# Designing a minibinder for a ketosteroid isomerase-related protein

The target is a ketosteroid isomerase-related protein from Pseudomonadota, and the sequence shown may be a single domain of it.

Target sequence: MSTEANVAVARQFYDCFSAGDLEGVMATMSEDARFRVPGKPDEFGSAGWYDKAKIRRLFELMISRLKNGLRMEVLSVLADGDRVALEVASDGELENGRRYNNEYFVLFTIANGKIKEVREYNDTLHAYKTWIED

The site includes a helical stretch of the target, where Leu58, Leu61 and Met62 lie among the charged Lys54, Arg57, Glu60 and Arg65. It also takes in a loop from Gly45 to Tyr50 and the end of the chain around Trp131 and Ile132.

The binder is a 68-residue minibinder that initially meets the target mainly through its third helix.

Starting binder sequence: SRAKELLIELIRDHRPEHKEEVDEAVRILREDDGISENLIFDLYTRLENAEPGAQRAVLNDMIRRLRQ

Co-folded model of the target and the binder:
């Protein structure tokens, strides 16, 4: 089914991420895809829209700082047509010893079997305290 | 730190005459405040999200120098 196929694409994004398969993650995204990292830029400087090349570099940087990758678990799914919303939990440890275990609600827009747009929402205070705050 | 705040302002500003200011901020961070992976992550992602500007080569060099 079209909705089921869209859900499978969105799940594959996180399955690849959990497996440390960055090429697999990027393959789920269309060439014109864009990814929104949540937050207010004045408060969380990483926040903003990333095109496919920029978000790949962010993922590479994140992976380089993680001891054993980042497990991403899909907790629940809502889907309607070309839009898939996933409730997600992450768990990982940075090389500096900080634990990163965020909670997310993520809206995917799927077109032609690829992710065209991602709007991520999460605990930005936790993200800031883990990745930015000294 | 004031040096970090200056670099953030320079990333936003895009003015072509920033090299001396970048050099001063990098010096302060190396000599006084310290450099962490969290600092580099913050500056790098801000640079990725900044509008294209005349000083991107200088700012990319700043990131490289902070990693050394």
């Amino acid at each position: 089914m079209s909705t089921e196929a869209n859900v499978a694409v969105a799940r594959q994004f996180y399955d690849c991420f959990s497996a440390g398969d960055l090429e697999g993650v990027m393959a789920t995204m269309s060439e014109d895809a864009r990814f929104r990292v949540p937050g207010k830029p004045d408060e969380f400087g990483s926040a903003g829209w990333y095109d496919k090349a920029k978000i790949r570099r962010l993922f590479e940087l994140m992976i380089s700082r993680l001891k054993n990758g980042l497990r991403m678990e899909v907790l629940s799914v809502l889907a309607d047509g070309d839009r898939v919303a996933l409730e997600v939990a992450s768990d990982g440890e940075l090389e500096n010893g900080r634990r990163y275990n965020n909670e997310y609600f993520v809206l995917f827009t799927i077109a032609n079997g690829k992710i065209k747009e991602v709007r991520e929402y999460n605990d930005t205070l936790h993200a800031y305290k883990t990745w930015i705050e000294d | 730190s004031r040096a970090k705040e200056l670099l953030i302002e320079l990333i936003r500003d895009h003015r072509p005459e920033h090299k001396e200011e970048v050099d001063e901020a990098v010096r302060i961070l190396r000599e006084d405040d310290g450099i962490s992976e969290n600092l580099i992550f913050d500056l790098y992602t801000r640079l990725e999200n900044a509008e294209p500007g005349a000083q991107r080569a200088v700012l990319n060099d700043m990131i490289r120098r902070l990693r050394q």

All structures and binding outcomes here are predictions from modeled complexes, not measurements. Mutations are always in the binder, and each variant is compared with the parent sequence, meaning the best design so far.

## 1. Arg46Phe

Problem: Is the Arg46Phe variant predicted to be a poorer binder of the target than the parent sequence?

Solution: No, it is predicted to be a better binder. In helix 3, the binder's Arg46 rests against target Gly45, which the phenylalanine only grazes. Elsewhere, binder Glu48 gains packing against target Tyr50 and Lys54, and binder Gln55 reaches target Pro41, although binder Asn49 loses hydrogen bonds to the target's loop backbone. Since the ring itself touches so little, the benefit may be indirect, perhaps a shift in how the helix sits. Arg46Phe is carried forward.

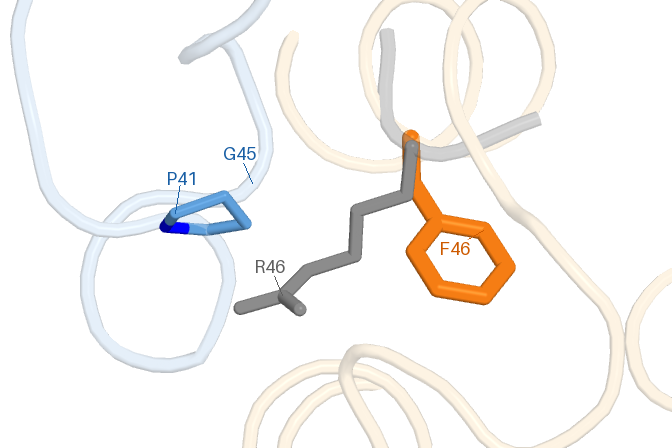
Arg46Phe near target Pro41 and Gly45, with the old side chain in gray, the new one in orange and target residues in blue. In every panel, a dashed line is a polar contact in that particular model; the discussion ignores those that don't recur across predictions.

## 2. Thr45Val

Problem: Weaker or stronger in the model: the binder with Thr45Val?

Solution: Far weaker, by prediction. The binder's Thr45, in helix 3, both touches target Ser46 and hydrogen-bonds to it. Valine has nearly the same shape and keeps the packing, but has no hydroxyl to make the bond. Binder Glu48 also shifts its packing from target Tyr50 and Lys54 to Arg57. The missing hydrogen bond is the likeliest cause, and threonine stays.

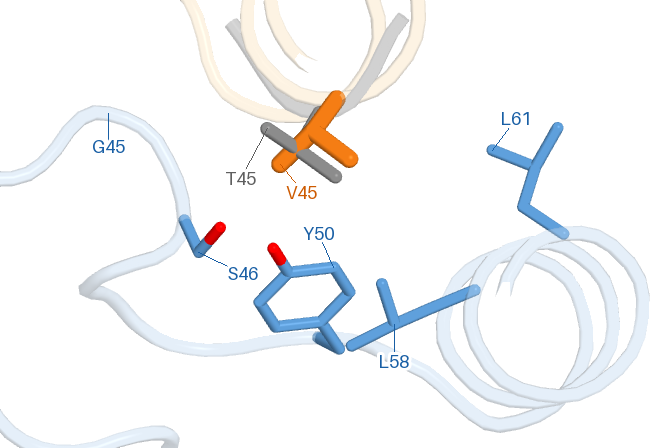
Thr45Val with target Gly45, Ser46, Tyr50, Leu58 and Leu61.

## 3. Leu39Phe + Asp42Pro

Problem: True or false: the Leu39Phe + Asp42Pro variant is expected to outperform the parent sequence in binding the target.

Solution: False, it is expected to underperform by a wide margin. In the parent's helix 3, Leu39 brushes target Asp134 and Asp42 lies against target Ile132. The variant cannot be placed reliably on the target, so its contacts are unknown. Proline lacks the backbone amide hydrogen that a helix uses and may distort this one, but its effect cannot be separated from the phenylalanine's. Neither is kept.

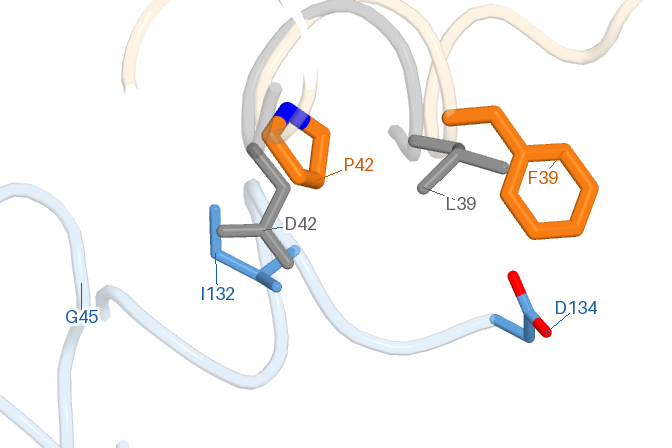
Leu39Phe + Asp42Pro with target Gly45, Ile132 and Asp134.

## 4. Glu48Asn

Problem: How is the Glu48Asn variant predicted to bind compared with the parent sequence?

Solution: It is predicted to bind about as well. In helix 3, the binder's Glu48 forms a salt bridge with target Arg57 and packs against target Tyr50 and Lys54. The shorter, neutral asparagine gives up these contacts but hydrogen-bonds to Arg57 and the Lys54 backbone. Nearby, binder Tyr44 gains contact with target Leu61, while binder Asn49 loses its hydrogen bond to target Tyr50. The exchanges appear to balance, suggesting that a negative charge is not essential here. The parent sequence is unchanged.

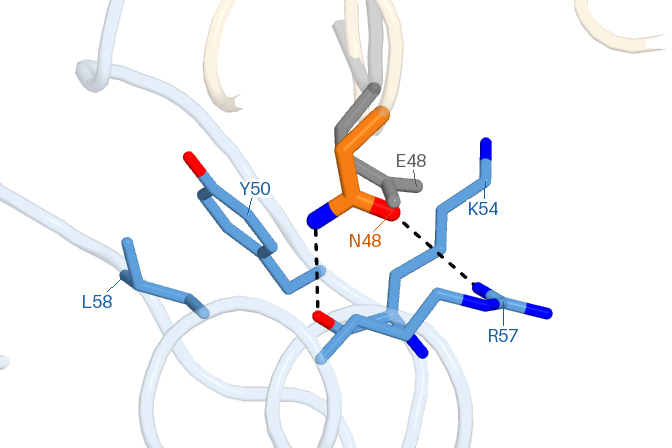
Glu48Asn with target Tyr50, Lys54, Arg57 and Leu58.

## 5. Asp42Asn + Phe46Ile

Problem: Does Asp42Asn + Phe46Ile disrupt the binder's modeled association with the target?

Solution: Yes, the modeled association is severely disrupted. Binder Asn42 touches target Ile132 as the aspartate does, and binder Ile46 makes fuller contact with target Gly45 than the phenylalanine. Binder Asn38 loses a hydrogen bond to the backbone of target Thr130, but these modest changes hardly explain so large a drop. Isoleucine branches close to the backbone and may suit helix 3 poorly, though this pair isolates neither mutation. Both are dropped.

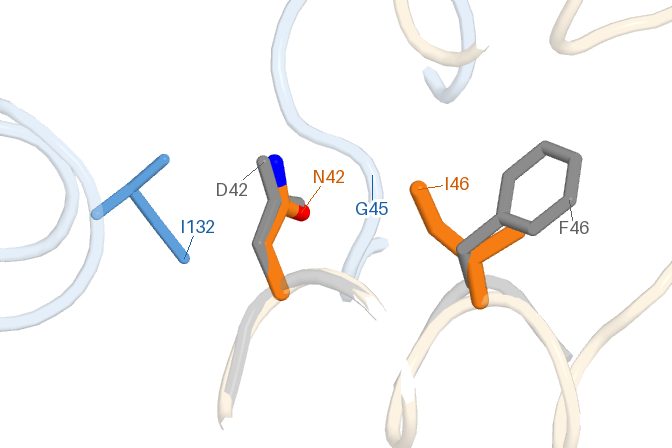
Asp42Asn + Phe46Ile with target Gly45 and Ile132.

## 6. Phe41Tyr + Asp42Glu

Problem: Is the Phe41Tyr + Asp42Glu variant computed to be a poorer binder than the parent sequence?

Solution: Yes, it is computed to be poorer. The binder's Phe41, in helix 3, sits among target Leu58, Leu61, Met62, Trp131 and Ile132. Tyrosine keeps these neighbors and adds target Arg65, while binder Glu42 still meets Ile132. However, hydrogen bonds from binder Glu37 to target Arg65 and from binder Asn38 to target Thr130 disappear. A hydroxyl may be costly in such a hydrophobic patch, though the longer glutamate could also be responsible. Neither is kept.

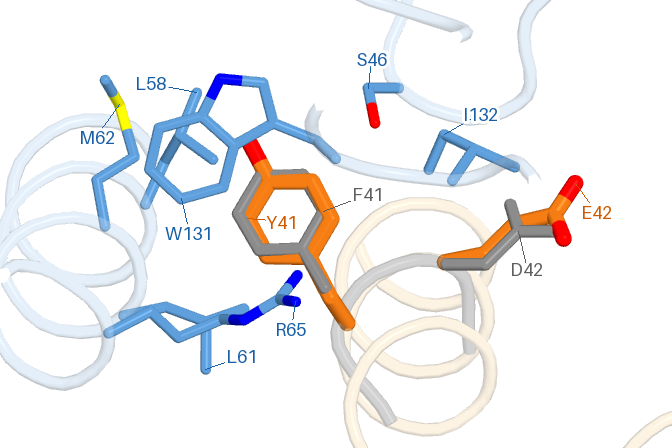
Phe41Tyr + Asp42Glu with target residues including Leu58, Leu61, Met62, Arg65, Trp131 and Ile132.

## 7. Ala3Pro

Problem: Weaker or stronger, by prediction: the binder with Ala3Pro?

Solution: Stronger in the model. The binder's Ala3, in helix 1, has no lasting contact with the target, whereas proline rests against target Ser64 and Arg65. Its neighbors join in: binder Arg2 forms a salt bridge with target Glu60 and touches Ser64, and binder Leu6 also meets Glu60. Some packing against target Tyr50 and Pro41 is lost. Proline is generally well tolerated in a helix's first turn, and here it seems to help bring helix 1 onto the target. Ala3Pro joins the parent sequence.

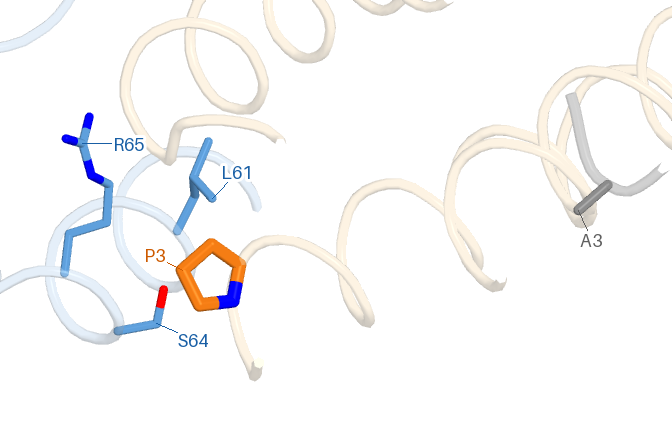
Ala3Pro with target Leu61, Ser64 and Arg65, the old binder superimposed on the new pose.

## 8. Glu37Asp

Problem: True or false: the Glu37Asp variant is predicted to outperform the parent sequence in binding.

Solution: False, the two are predicted to roughly tie. In helix 3, the binder's Glu37 meets target Arg65 through packing, a backbone hydrogen bond and a salt bridge. The shorter aspartate loses only the salt bridge, which therefore seems to contribute little. Glutamate stays.

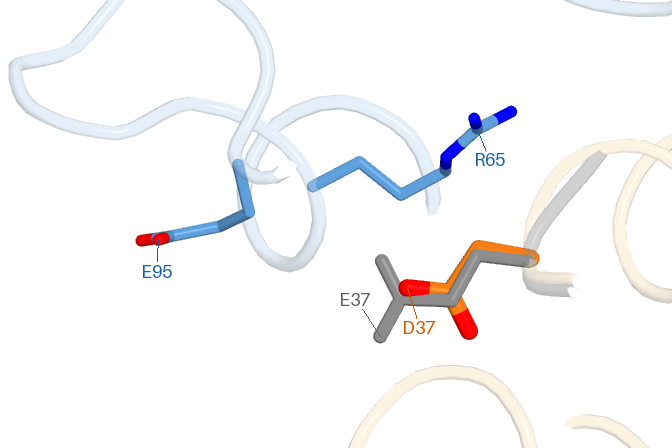
Glu37Asp with target Arg65 and Glu95.

## 9. Asp42Asn

Problem: Describe how the Asp42Asn variant is expected to bind compared with the parent sequence.

Solution: It is expected to bind much as the parent does. Both side chains lie against target Ile132, a contact that needs no charge. This points toward Phe46Ile as the source of the loss in variant 5, although that parent lacks Pro3. Aspartate is retained.

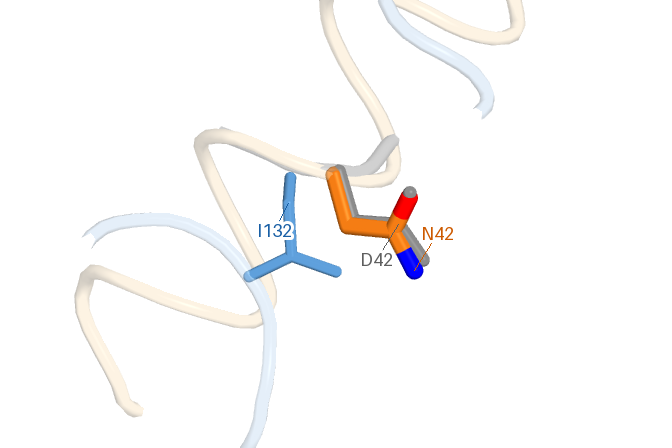
Asp42Asn beside target Ile132.

## 10. Glu48Trp

Problem: Is Glu48Trp predicted to disrupt the binder's association with the target?

Solution: Yes, predicted association suffers greatly. Tryptophan spreads across target Tyr50, Lys54 and Arg57 and hydrogen-bonds to the Lys54 backbone, but the glutamate's salt bridge to Arg57 is gone. Since neutral asparagine is tolerated here, lost charge alone is an unlikely explanation. More plausibly, the position needs a modestly sized polar partner for Arg57, and extra packing is no substitute. The mutation is dropped.

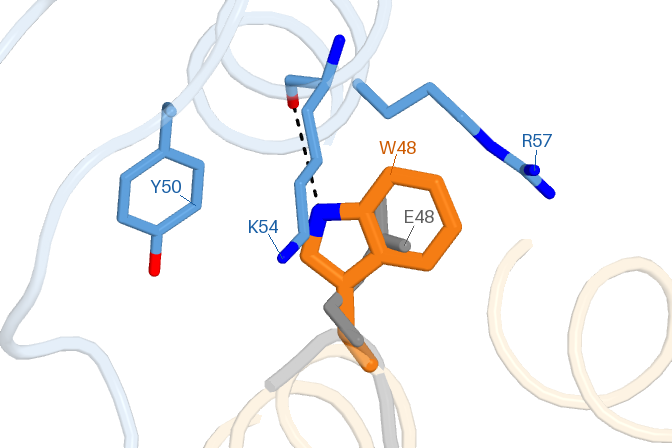
Glu48Trp with target Tyr50, Lys54 and Arg57.

## 11. Leu6Met + Phe41Ile

Problem: Is the Leu6Met + Phe41Ile variant expected to be a poorer binder than the parent sequence?

Solution: Yes, it is expected to be much poorer. In helix 1, binder Met6 keeps the leucine's contacts with target Glu60 and Leu61 and adds Arg57. In helix 3, binder Ile41 still touches target Leu61, Arg65 and Ile132, but no longer reaches Leu58, Met62 or Trp131. Binder Glu37 and Asn38 also lose hydrogen bonds. An underfilled hydrophobic patch is a reasonable inference, though neither mutation is tested alone. Both are discarded.

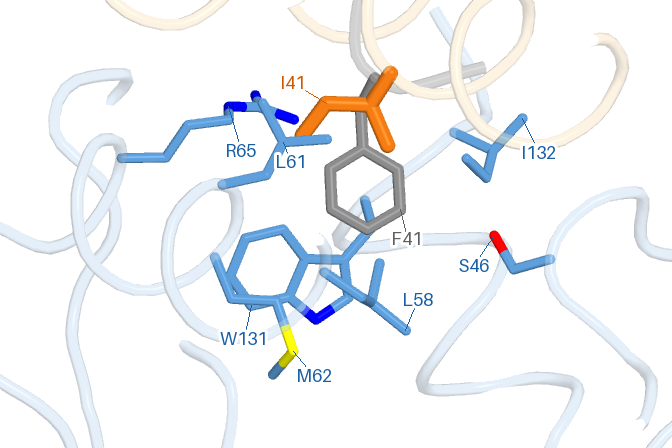
Phe41Ile with target residues including Leu58, Leu61, Met62, Arg65, Trp131 and Ile132.

## 12. Leu10Gln

Problem: Weaker or stronger in the model: the binder with Leu10Gln?

Solution: Weaker, as modeled. The binder's Leu10, in helix 1, only skims target Arg57, and glutamine makes no consistent contact, so the interface does not explain the result. The leucine may instead support the binder's own fold, and it remains in place.

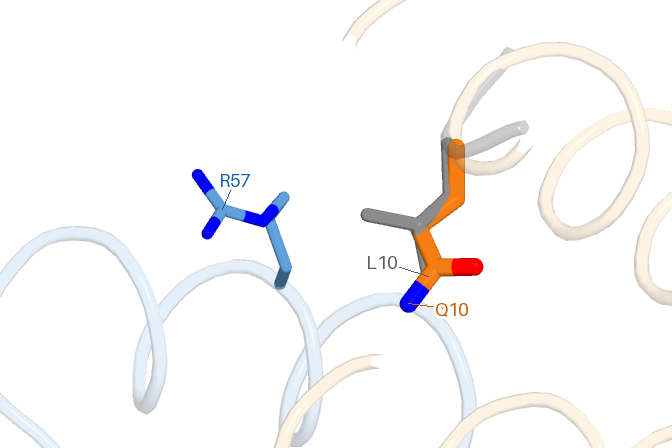
Leu10Gln near target Arg57.

## 13. Asn38Phe

Problem: True or false: the Asn38Phe variant is computed to outperform the parent sequence in binding.

Solution: False, it is computed to fall far short. The binder's Asn38, in helix 3, hydrogen-bonds to target Arg65 and Asn96 and to the backbone of Thr130 and Glu133, while nestling against Trp131 and Ile132. Phenylalanine makes none of these bonds and lies against target Arg98, Ile132, Glu133 and Asp134. A nonpolar ring probably leaves the surrounding polar groups without a partner. Asparagine stays.

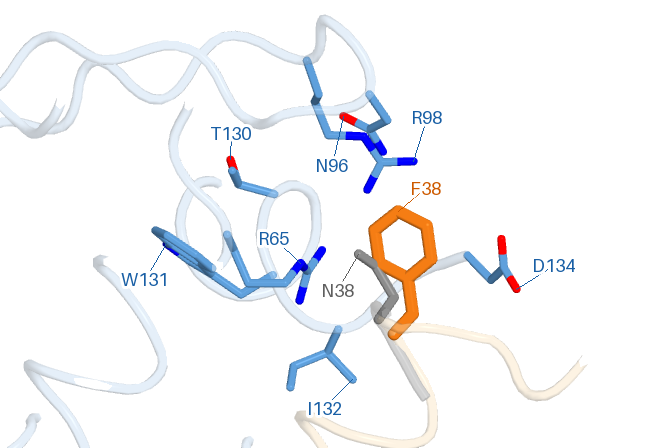
Asn38Phe with target Arg65, Asn96, Arg98, Thr130, Trp131, Ile132 and Asp134.

## 14. Asn38Ile

Problem: How is the Asn38Ile variant predicted to bind compared with the parent sequence?

Solution: It is predicted to bind far more weakly. Isoleucine touches target Ile132, Glu133 and Asp134 but also forfeits the asparagine's hydrogen bonds. In addition, binder Ser36 loses its bond to target Asp134, and binder Glu37 loses its packing and backbone bond with target Arg65. Hydrophobic residues of different sizes thus fare alike, suggesting that hydrogen bonding is what matters here. The mutation is not kept.

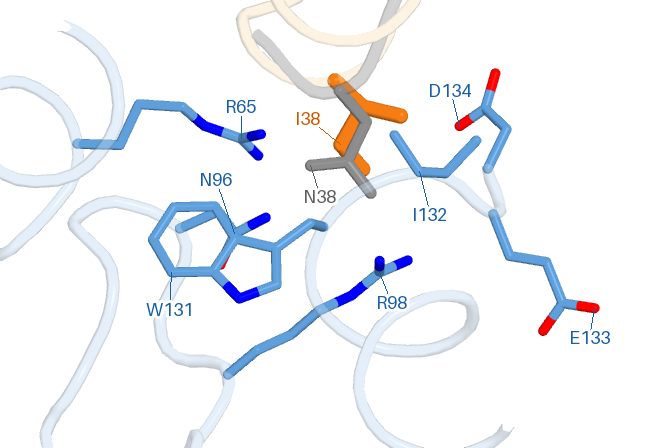
Asn38Ile with target Arg65, Asn96, Arg98 and Trp131 through Asp134.

## 15. Leu6Ile

Problem: Does Leu6Ile disrupt the binder's computed association with the target?

Solution: Yes, the computed association weakens. The binder's Leu6 lies against target Glu60 and Leu61, while isoleucine finds no stable contact. Binder Arg2 and Pro3 lose touch with target Ser64, and the salt bridge from Arg2 to target Glu60 breaks. Contacts gained with target Pro41, Gly45 and Tyr50 do not appear to compensate. The two side chains are isomers, so the seating of helix 1 seems to depend on shape as well as hydrophobicity. Leucine stays.

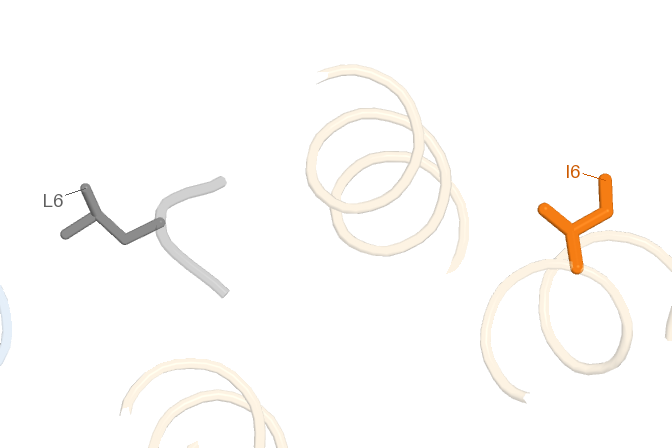
Leu6Ile, with the old binder superimposed on the new pose and no target residue near enough to draw.

## 16. Glu48Asn + Asn49Gln

Problem: Is the Glu48Asn + Asn49Gln variant predicted to be a poorer binder than the parent sequence?

Solution: No, it is predicted to be a better one. In helix 3, binder Asn48 replaces the salt bridge to target Arg57 with a hydrogen bond, bonds to the backbone of target Lys54 and packs against both. The parent's Asn49 hydrogen-bonds to target Tyr50 and the Gly45 backbone, whereas the longer glutamine bonds to the backbone of target Ala47 and Trp49 and leans on Tyr50. Elsewhere, binder Phe46 settles against target Gly45, and binder Asn38 loses its bond to target Thr130.

Glu48Asn alone makes little difference on an earlier parent, so the glutamine's reach may be what helps, but the two could also act together. Both are carried forward.

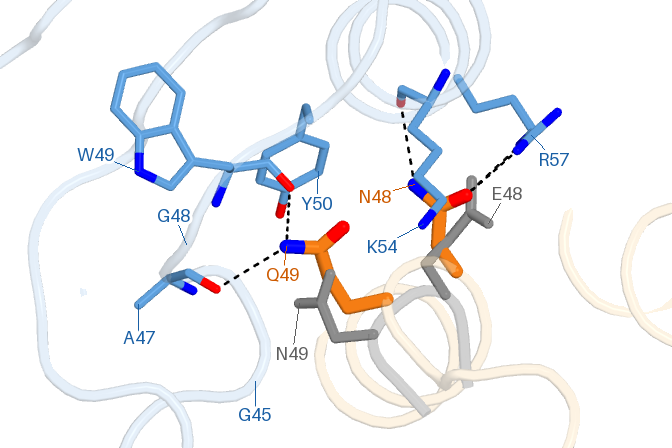
Glu48Asn + Asn49Gln with target residues including Gly45, Ala47, Trp49, Tyr50, Lys54 and Arg57.

## What the target wants from a binder

The best design combines Ala3Pro + Arg46Phe + Glu48Asn + Asn49Gln. It is predicted to bind far better than the starting design, and its interface is modeled with confidence.

Final binder sequence: SRPKELLIELIRDHRPEHKEEVDEAVRILREDDGISENLIFDLYTFLNQAEPGAQRAVLNDMIRRLRQ

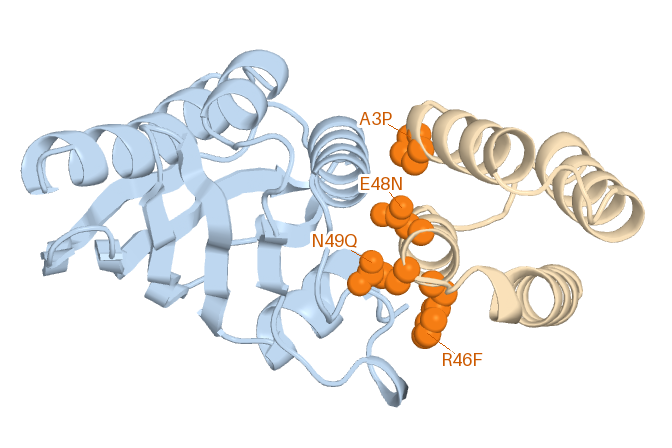
The whole final complex, with the target in pale blue, the binder in pale orange and side chains that differ from the start as orange spheres.

The predictions favor an interface built on the binder's helix 3. Its Phe41 covers the hydrophobic patch of target Leu58, Leu61, Met62, Trp131 and Ile132. On either side, binder position 38 calls for a small amide to bond with target Arg65, Asn96 and nearby backbone, and position 45 for a hydroxyl to pair with target Ser46.

Further along the helix, the models favor phenylalanine at 46, for reasons the contacts leave unclear, and asparagine at 48 together with glutamine at 49, which reach target Arg57 and the loop backbone. In helix 1, they favor proline at 3 and leucine at 6 against the target's helix, with leucine kept at 10. Binder positions 37 and 42 tolerate aspartate and asparagine, respectively.

The predictions argue against hydrophobic replacements at binder positions 38 and 45, a bulky ring at 48, isoleucine at 6 and glutamine at 10. Replacing Phe41, or introducing proline at 42 or isoleucine at 46, also looks unfavorable, although that evidence comes only from paired mutations.